# Shaping a minibinder against an IS110-like transposase domain

The target is the transposase IS110-like N-terminal domain-containing protein of an Alphaproteobacteria bacterium, and the binder is a 77-residue miniprotein. All structures and binding outcomes here are computed, and none has been tested by experiment.

Target sequence: MTMNFIGCDIGKKVLDVYYREKIVKFENKKEGIQKLIAHGKKVEKARIILEPTGGYERSLMRECAAHALLVSCVNPFYVRNFARSKRSCKNR

Starting design: MEFEIALIKKNDTYYFIDENGEVLGSLPAKYAKRRLLILAALVAFAESHGIDPPVDFSYEYYEEDGRLKLRIRRERQ

Co-folded model of the target and the binder:
Amino acid sequence: MTMNFIGCDIGKKVLDVYYREKIVKFENKKEGIQKLIAHGKKVEKARIILEPTGGYERSLMRECAAHALLVSCVNPFYVRNFARSKRSCKNR
Amino acid sequence: MEFEIALIKKNDTYYFIDENGEVLGSLPAKYAKRRLLILAALVAFAESHGIDPPVDFSYEYYEEDGRLKLRIRRERQ
């Protein structure tokens, strides 16, 4: 089963979405997040890949869970020096 | 397991090249901020390798002899 991955770079005010070598931007607030979700739901078996940014990802992750849009987290492995200090975004 | 991706700029596009020389994807250079470039390369890697959940990548981004590289480590399969 092939997943279709969507990258989402989380900014304070802007979400940059990478899919199929294209960039689309959404506002990092409810209205923008709803548009992102609608965009992502058009993609079969979509899974969003993002890096947590200290809390700016929370609204997006909550709304994705509510709308069954899958999310996975990635982390830099030299920033923390400890694998156990990472936070994973488990598939819901 | 570890993987290495070279991020090679040619003209106005970054190409993500695996260890076998295969192009996994690309990103126009005008969008190539560090975080977005890394994220795009990780997406291309995940798709090319058919990654199933959990998708817990660790990565190291570095420059070696003027070449940008991404080393990707999966903590679990």
């Amino acid at each position: 089963m092939t997943m279709n991955f969507i990258g989402c770079d989380i900014g304070k005010k802007v979400l940059d979405v990478y899919y199929r070598e294209k960039i689309v931007k959404f506002e990092n607030k409810k209205e923008g997040i709803q548009k992102l979700i609608a965009h992502g739901k058009k993609v079969e078996k979509a899974r969003i890949i993002l890096e947590p940014t200290g809390g700016y990802e929370r609204s997006l992750m909550r709304e994705c869970a509510a709308h069954a849009l899958l999310v996975s987290c990635v982390n830099p492995f030299y920033v923390r020096n400890f694998a156990r200090s990472k936070r994973s975004c488990k598939n819901r | 397991m570890e993987f290495e991706i070279a991020l090679i700029k040619k003209n106005d596009t970054y190409y993500f090249i695996d260890e076998n020389g295969e192009v996994l994807g690309s990103l126009p250079a005008k969008y190539a901020k560090r975080r977005l470039l890394i994220l795009a390369a990780l997406v291309a890697f995940a798709e090319s390798h058919g990654i199933d959940p959990p998708v817990d990548f660790s990565y190291e981004y570095y420059e070696e002899d003027g070449r940008l590289k991404l080393r990707i480590r999966r903590e679990r399969q």

The binder's first helix lies across the target's strands, touching target Phe5, Tyr18, Ile49 and Val74. Its third strand meets target Tyr18 and Ile23, while its fourth pairs backbone to backbone with target Asn75 and Phe77.

Every mutation is in the binder. Each variant is built from, and compared with, the working design, meaning the best so far.

## p.Leu36Lys/p.Phe57Ser

Problem: What does p.Leu36Lys/p.Phe57Ser do to the interaction with the target?

Solution: It is predicted to loosen it greatly. Helix residue Lys36 keeps leucine's packing on target Asp16 and Ile23 and adds salt bridges to target Asp9 and Asp16. Strand residue Ser57 keeps its backbone bond to target Asn75 but loses phenylalanine's packing on target Val74. Other contacts, including binder Leu27 against target Ile23, also disappear. The new charge pairs apparently cannot repay the lost packing, and the starting design stays.

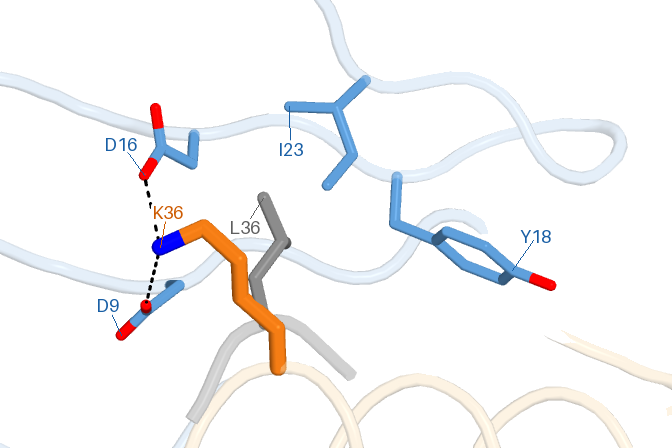
p.Leu36Lys near target Asp9, Asp16, Tyr18 and Ile23, with the old side chain gray, the new one orange and target residues blue. Here and below, any dashes link polar atoms that lie close in one sampled model; the text follows the consensus of the predictions, so the two can differ.

## p.Tyr31Val/p.Glu75Met

Problem: Does p.Tyr31Val/p.Glu75Met raise, lower or preserve binding?

Solution: It lowers predicted binding sharply, leaving no reliable pose, and is dropped. Both binder positions lie in loops, where Tyr31 packs on target Ile23 and Glu75 pairs with target Lys86. Valine has less reach and methionine has no charge, so either could be responsible.

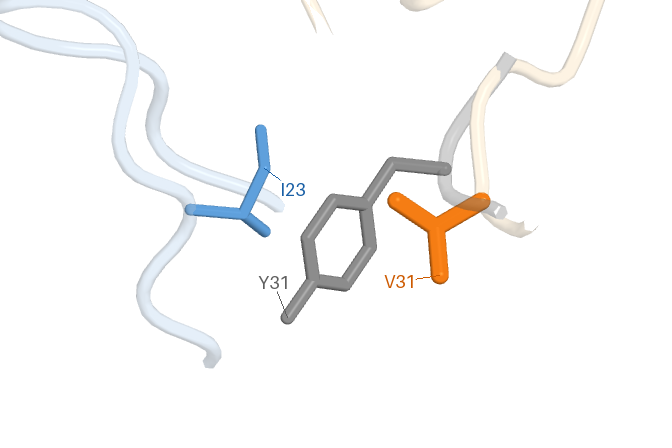
p.Tyr31Val beside target Ile23, with the variant laid onto the earlier pose.

## p.Glu60Leu/p.Arg73Lys

Problem: What is the verdict on p.Glu60Leu/p.Arg73Lys: tighter, looser or the same?

Solution: Far looser, by prediction, and no dependable complex emerges. Binder Glu60 and Arg73, on the fourth and fifth strands, both rest against target Phe77 in the working design, which stays. Leucine and lysine could in principle pack there too, so the contacts leave this result unexplained.

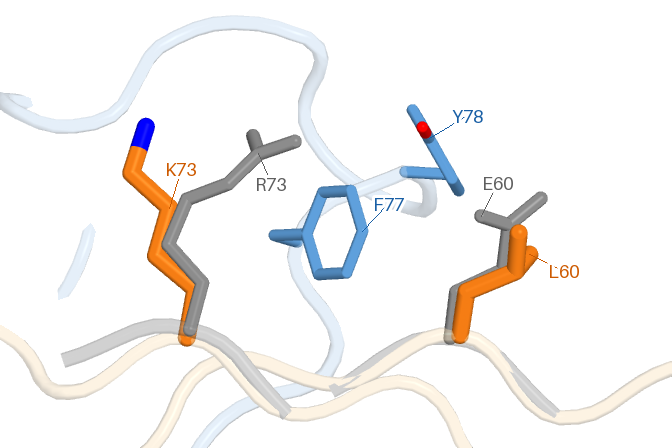
p.Glu60Leu/p.Arg73Lys near target Phe77 and Tyr78, with the variant laid onto the earlier pose.

## p.Ser26Ala/p.Glu60Arg

Problem: Is p.Ser26Ala/p.Glu60Arg favourable or unfavourable for binding?

Solution: Neither; it looks neutral in the model and is not kept. On the binder's third strand, Ala26 lacks serine's hydroxyl but bonds through its backbone to target Tyr18 and Glu21. Binder Arg60 packs on target Phe77 as glutamate does. Neither the hydroxyl nor the negative charge seems essential.

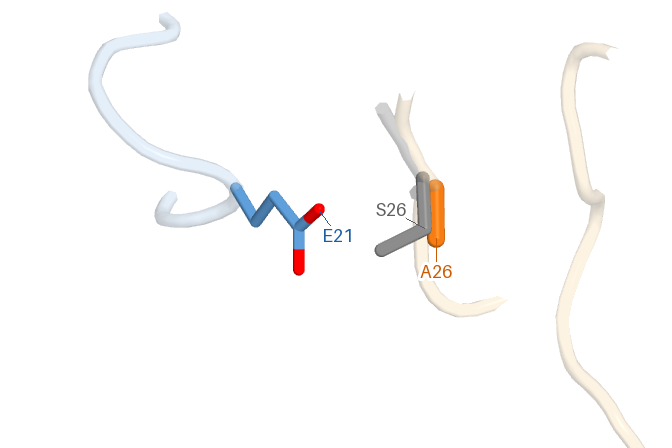
p.Ser26Ala beside target Glu21.

## p.Ala40Asn/p.Glu47Asn

Problem: What does p.Ala40Asn/p.Glu47Asn do to the interaction?

Solution: It loosens the modelled interaction and is set aside. Both helix positions keep their partners: Asn40 touches target Tyr18, and Asn47 packs on target Phe5 and bonds to its backbone. Despite gains elsewhere, binder Pro53 and Val55 lose target Arg47 and Ser72, respectively. More bulk at 40 or less reach at 47 may unsettle the helix and the following loop.

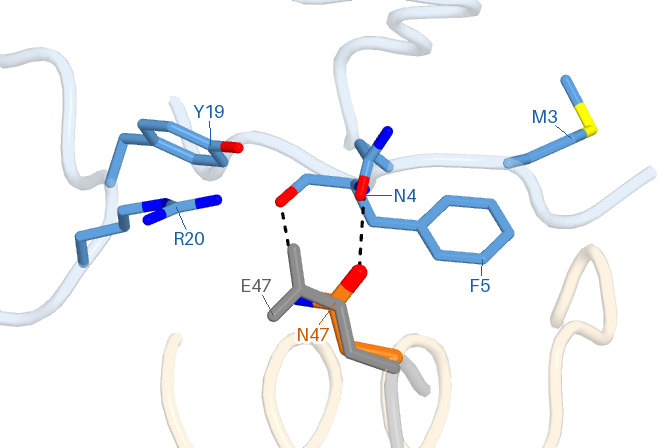
p.Glu47Asn near target Met3, Asn4, Phe5, Tyr19 and Arg20.

## p.Leu39Ile/p.Phe57Ile

Problem: Does p.Leu39Ile/p.Phe57Ile raise, lower or preserve binding?

Solution: It raises predicted binding and becomes the working design. In the helix, Ile39 keeps target Gly7 and trades target Cys8, Asp9 and Ile49 for Leu50. In the strand, Ile57 still packs on target Val74, though its backbone bond to target Asn75 goes. Branched hydrophobic side chains may fit this surface better, but the contacts do not reveal which mutation helps.

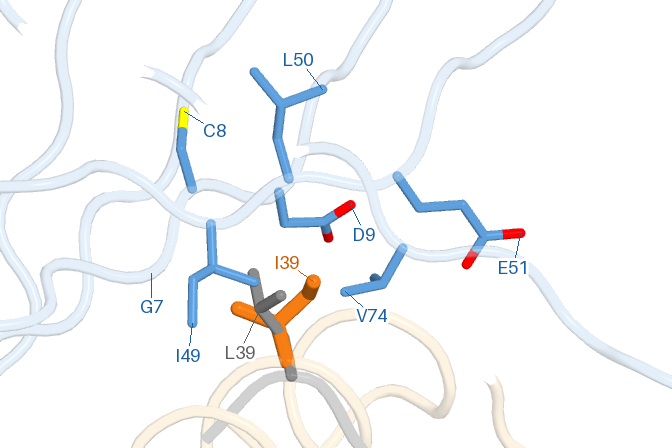
p.Leu39Ile among target Gly7, Cys8, Asp9, Ile49, Leu50, Glu51 and Val74.

## p.Phe16Glu/p.Leu36Tyr

Problem: Is binding tighter, looser or the same with p.Phe16Glu/p.Leu36Tyr?

Solution: Much looser in the prediction, so neither mutation is kept. Binder Tyr36 retains leucine's packing and adds hydrogen bonds to target Asp16 and Lys25, yet binder Leu27, Ile39 and Glu47 all lose contacts. Binder Phe16, on the second strand, only grazes target Tyr18, and glutamate makes no lasting contact. The larger ring at 36 may displace the helix, or the charge at 16 may disturb the binder's fold.

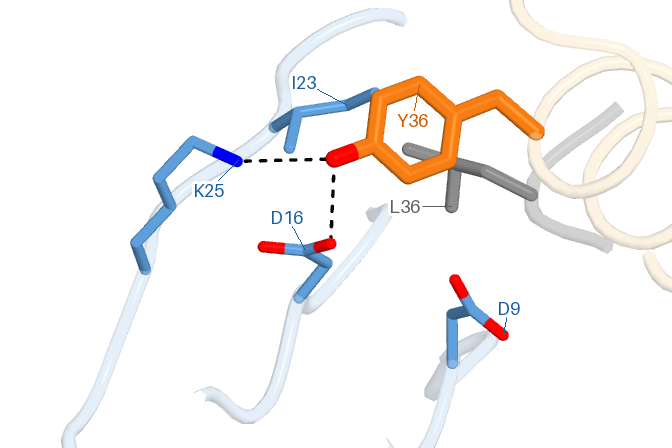
p.Leu36Tyr near target Asp9, Asp16, Ile23 and Lys25.

## p.Glu47Gln/p.Ile51Leu

Problem: Is p.Glu47Gln/p.Ile51Leu favourable or unfavourable?

Solution: It is predicted to be favourable, and both mutations join the working design. Helix residue Gln47 keeps its packing and backbone bond with target Phe5 and adds a bond to the backbone of target Met3. An amide can both donate and accept hydrogen bonds, which suits an exposed backbone. Loop residue Leu51, like isoleucine, only brushes those two target residues. Glutamine is the likelier contributor, though it is not tested alone.

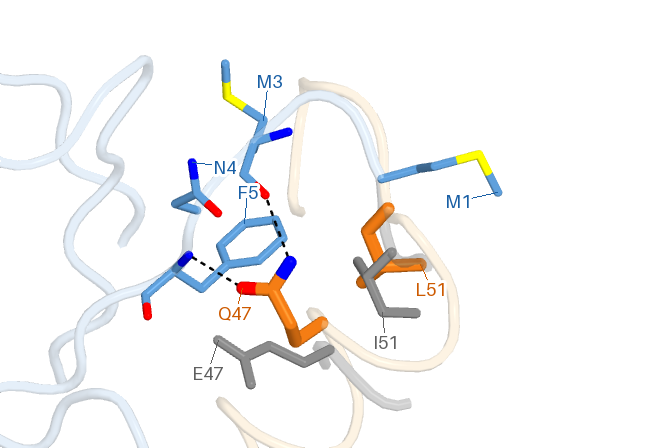
p.Glu47Gln/p.Ile51Leu near target Met1, Met3, Asn4 and Phe5.

## p.Ala40Ser/p.Ser58Arg

Problem: What does p.Ala40Ser/p.Ser58Arg do to the interaction?

Solution: Nothing notable; the computed interaction holds, and the working design stays. Binder Ser40 still touches target Tyr18, and binder Arg58 still packs on target Phe77. Binder Ile39 and Ile57 pick up contacts with target Ile49 and Asn75, respectively, without clear benefit. Serine is probably small enough to stand in for alanine.

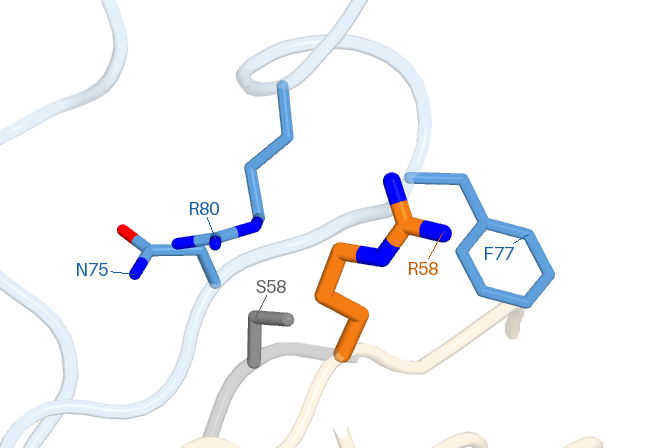
p.Ser58Arg near target Asn75, Phe77 and Arg80.

## p.Lys33Leu/p.Ala40Leu

Problem: Does p.Lys33Leu/p.Ala40Leu raise, lower or preserve binding?

Solution: It lowers predicted binding drastically, with no trustworthy pose, and is discarded. In the working design, loop residue Lys33 forms salt bridges with target Asp9 and Asp16, which leucine cannot do. Leucine at binder position 40 may also crowd target Tyr18, consistent with the results for serine and asparagine there.

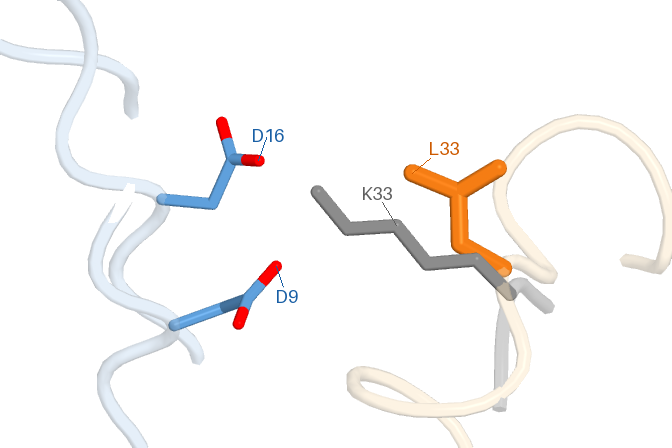
p.Lys33Leu beside target Asp9 and Asp16.

## p.Arg35His/p.Leu36Tyr

Problem: Is binding tighter, looser or the same with p.Arg35His/p.Leu36Tyr?

Solution: Far looser in the model, with a different pose, so the variant is dropped. The salt bridge from binder Arg35 to target Asp9 goes, and His35 lies on target Val74 and Val79. Binder Tyr36 moves from target Asp9, Asp16 and Ile23 to Ile49 and Val74. Losing a charge while adding bulk plausibly dislodges the helix from the acidic patch.

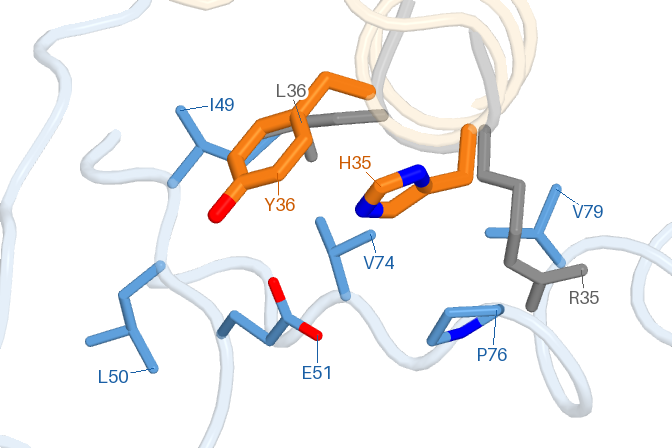
p.Arg35His/p.Leu36Tyr near target Ile49, Leu50, Glu51, Val74, Pro76 and Val79, with the old binder laid onto the new pose.

## p.Tyr31Met/p.Ala46Gly

Problem: Is p.Tyr31Met/p.Ala46Gly favourable or unfavourable?

Solution: Unfavourable, by prediction, and it is not kept. Binder Met31 preserves the packing on target Ile23. Binder Gly46, lacking alanine's methyl group, hardly reaches target Phe5, and binder Val55 loses target Phe5 and Ser72. Glycine also tends to destabilize helices, making it the stronger suspect.

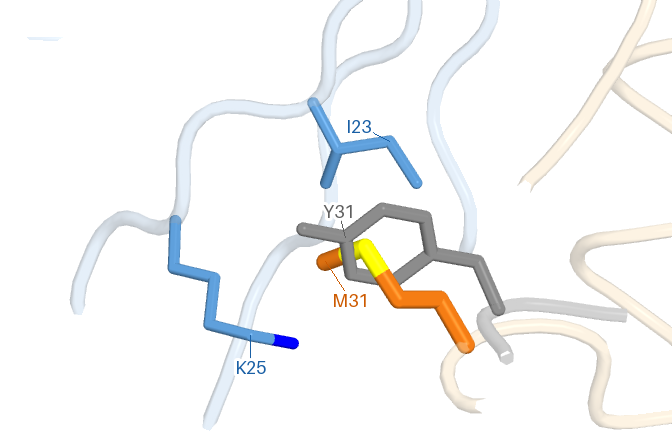
p.Tyr31Met near target Ile23 and Lys25.

## p.Ser58Met/p.Tyr59Lys

Problem: What does p.Ser58Met/p.Tyr59Lys do to the interaction?

Solution: It loosens the predicted interaction severely and is discarded. Binder Tyr59 hydrogen-bonds to target Glu51, packs on target Glu51, Asn75 and Pro76, and pairs with the backbone of target Asn75 and Phe77. Lys59 offers only a salt bridge to target Glu51 and packing on target Val74. Binder Met58 shifts from target Phe77 to Arg80. The lost strand pairing probably outweighs the charge pair.

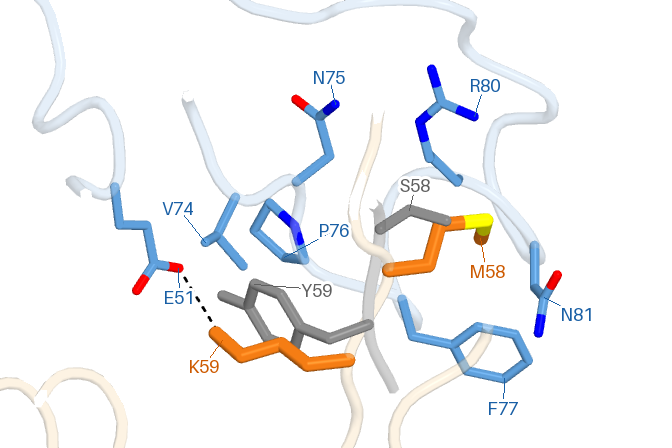
p.Ser58Met/p.Tyr59Lys near target Glu51, Val74, Asn75, Pro76, Phe77, Arg80 and Asn81.

## p.Leu36Phe/p.Ile39Ala

Problem: Does p.Leu36Phe/p.Ile39Ala raise, lower or preserve binding?

Solution: It greatly lowers computed binding and changes the pose, so the working design stays. Binder Phe36 makes only glancing contacts in place of leucine's packing. Binder Ala39 moves from target Gly7 and Leu50 to Ile49 and Val74. Enlarging one side chain while shrinking another a helical turn away likely spoils the fit.

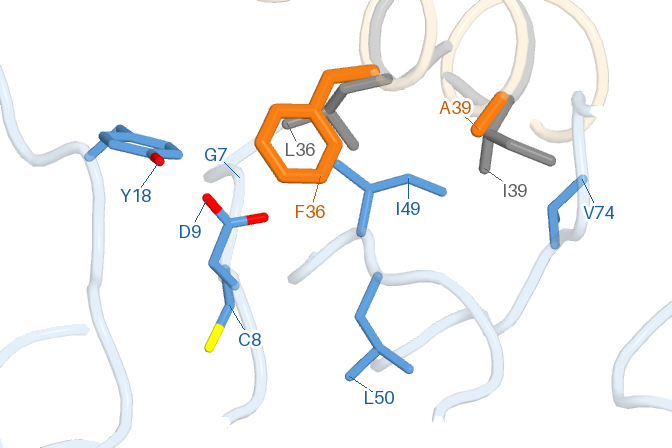
p.Leu36Phe/p.Ile39Ala near target Gly7, Cys8, Asp9, Tyr18, Ile49, Leu50 and Val74, with the old binder laid onto the new pose.

## p.Glu60Tyr/p.Tyr62Glu

Problem: Is binding tighter, looser or the same with p.Glu60Tyr/p.Tyr62Glu?

Solution: About the same in the prediction, so neither is adopted. In the working design, neither of these strand positions holds a steady target contact. Binder Tyr60 gains packing on target Phe77 and Val79, Glu62 stays unengaged, and binder Leu36 loses target Asp9. Extra packing at this edge seems to add little.

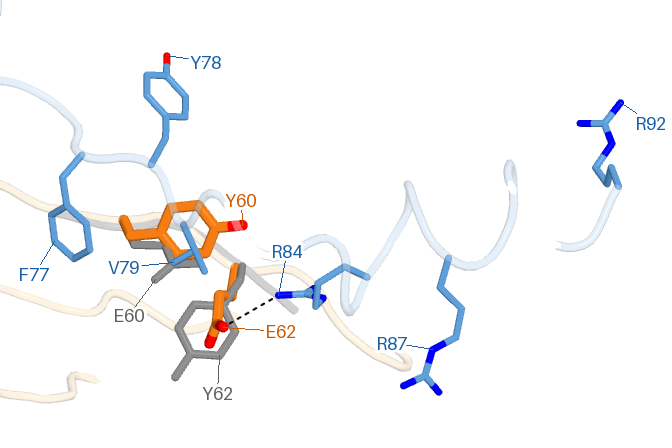
p.Glu60Tyr/p.Tyr62Glu near target Phe77, Tyr78, Val79, Arg84, Arg87 and Arg92.

## p.Tyr59Thr/p.Glu64Leu

Problem: Is p.Tyr59Thr/p.Glu64Leu favourable or unfavourable?

Solution: It is predicted to be unfavourable and is left behind. Binder Thr59 only skims target Asn75 and Phe77, losing tyrosine's strand pairing and its bond to target Glu51. The pose shifts, and binder Val55 and Ser58 lose their packing. Binder position 64 has no steady contact either way, which points toward the missing tyrosine.

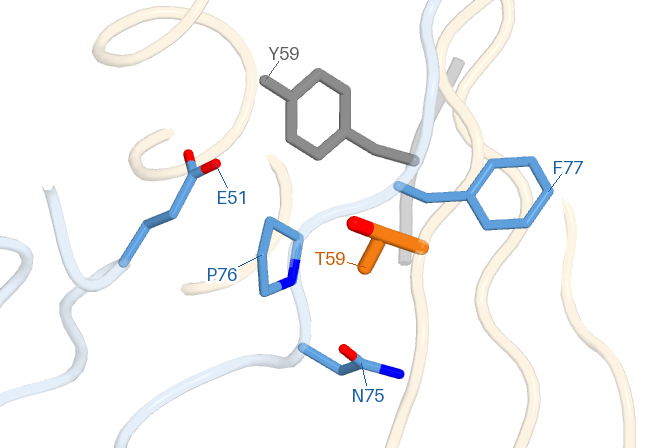
p.Tyr59Thr near target Glu51, Asn75, Pro76 and Phe77.

## The final design

The best design carries p.Leu39Ile/p.Glu47Gln/p.Ile51Leu/p.Phe57Ile. It is predicted to bind far better than the start, with a confidently modelled interface.

Final sequence: MEFEIALIKKNDTYYFIDENGEVLGSLPAKYAKRRLLIIAALVAFAQSHGLDPPVDISYEYYEEDGRLKLRIRRERQ

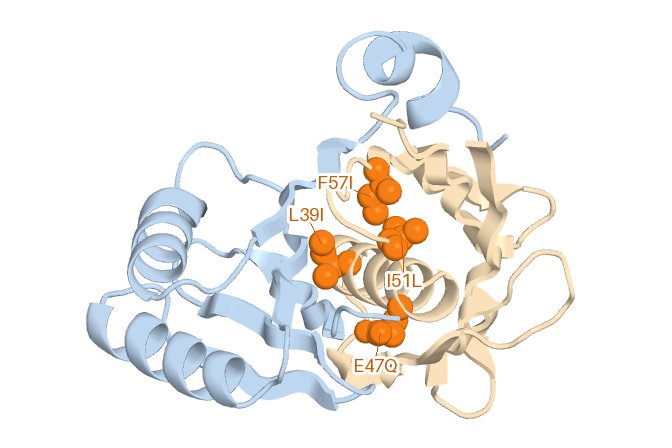
The final complex, with the target pale blue, the binder pale orange and side chains that differ from the start as orange spheres.

## What this target wants

Because the mutations come in pairs, preferences at single positions are inferences. The predictions favor a closely fitting hydrophobic face: binder Leu36 against target Asp16 and Ile23, Ile39 against target Gly7 and Leu50, and Ile57 against target Val74. Small side chains suit binder position 40 (alanine or serine) against target Tyr18 and position 46 (alanine) against target Phe5.

Around that face, the predictions favor positive binder Lys33 and Arg35 by the target's Asp9 and Asp16 patch, and binder Gln47 along the backbone of target Met3 and Phe5. Binder Tyr59 appears to anchor the strand pairing while reaching target Glu51. Binder positions 26, 58, 60 and 62 tolerate at least some substitutions.

The predictions argue against aromatic rings at binder position 36, bulk at 40, glycine at 46, trimming 39 to alanine or 57 to serine, and replacing Tyr59. New salt bridges or hydrogen bonds are not expected to help when they come at the cost of packing or strand pairing.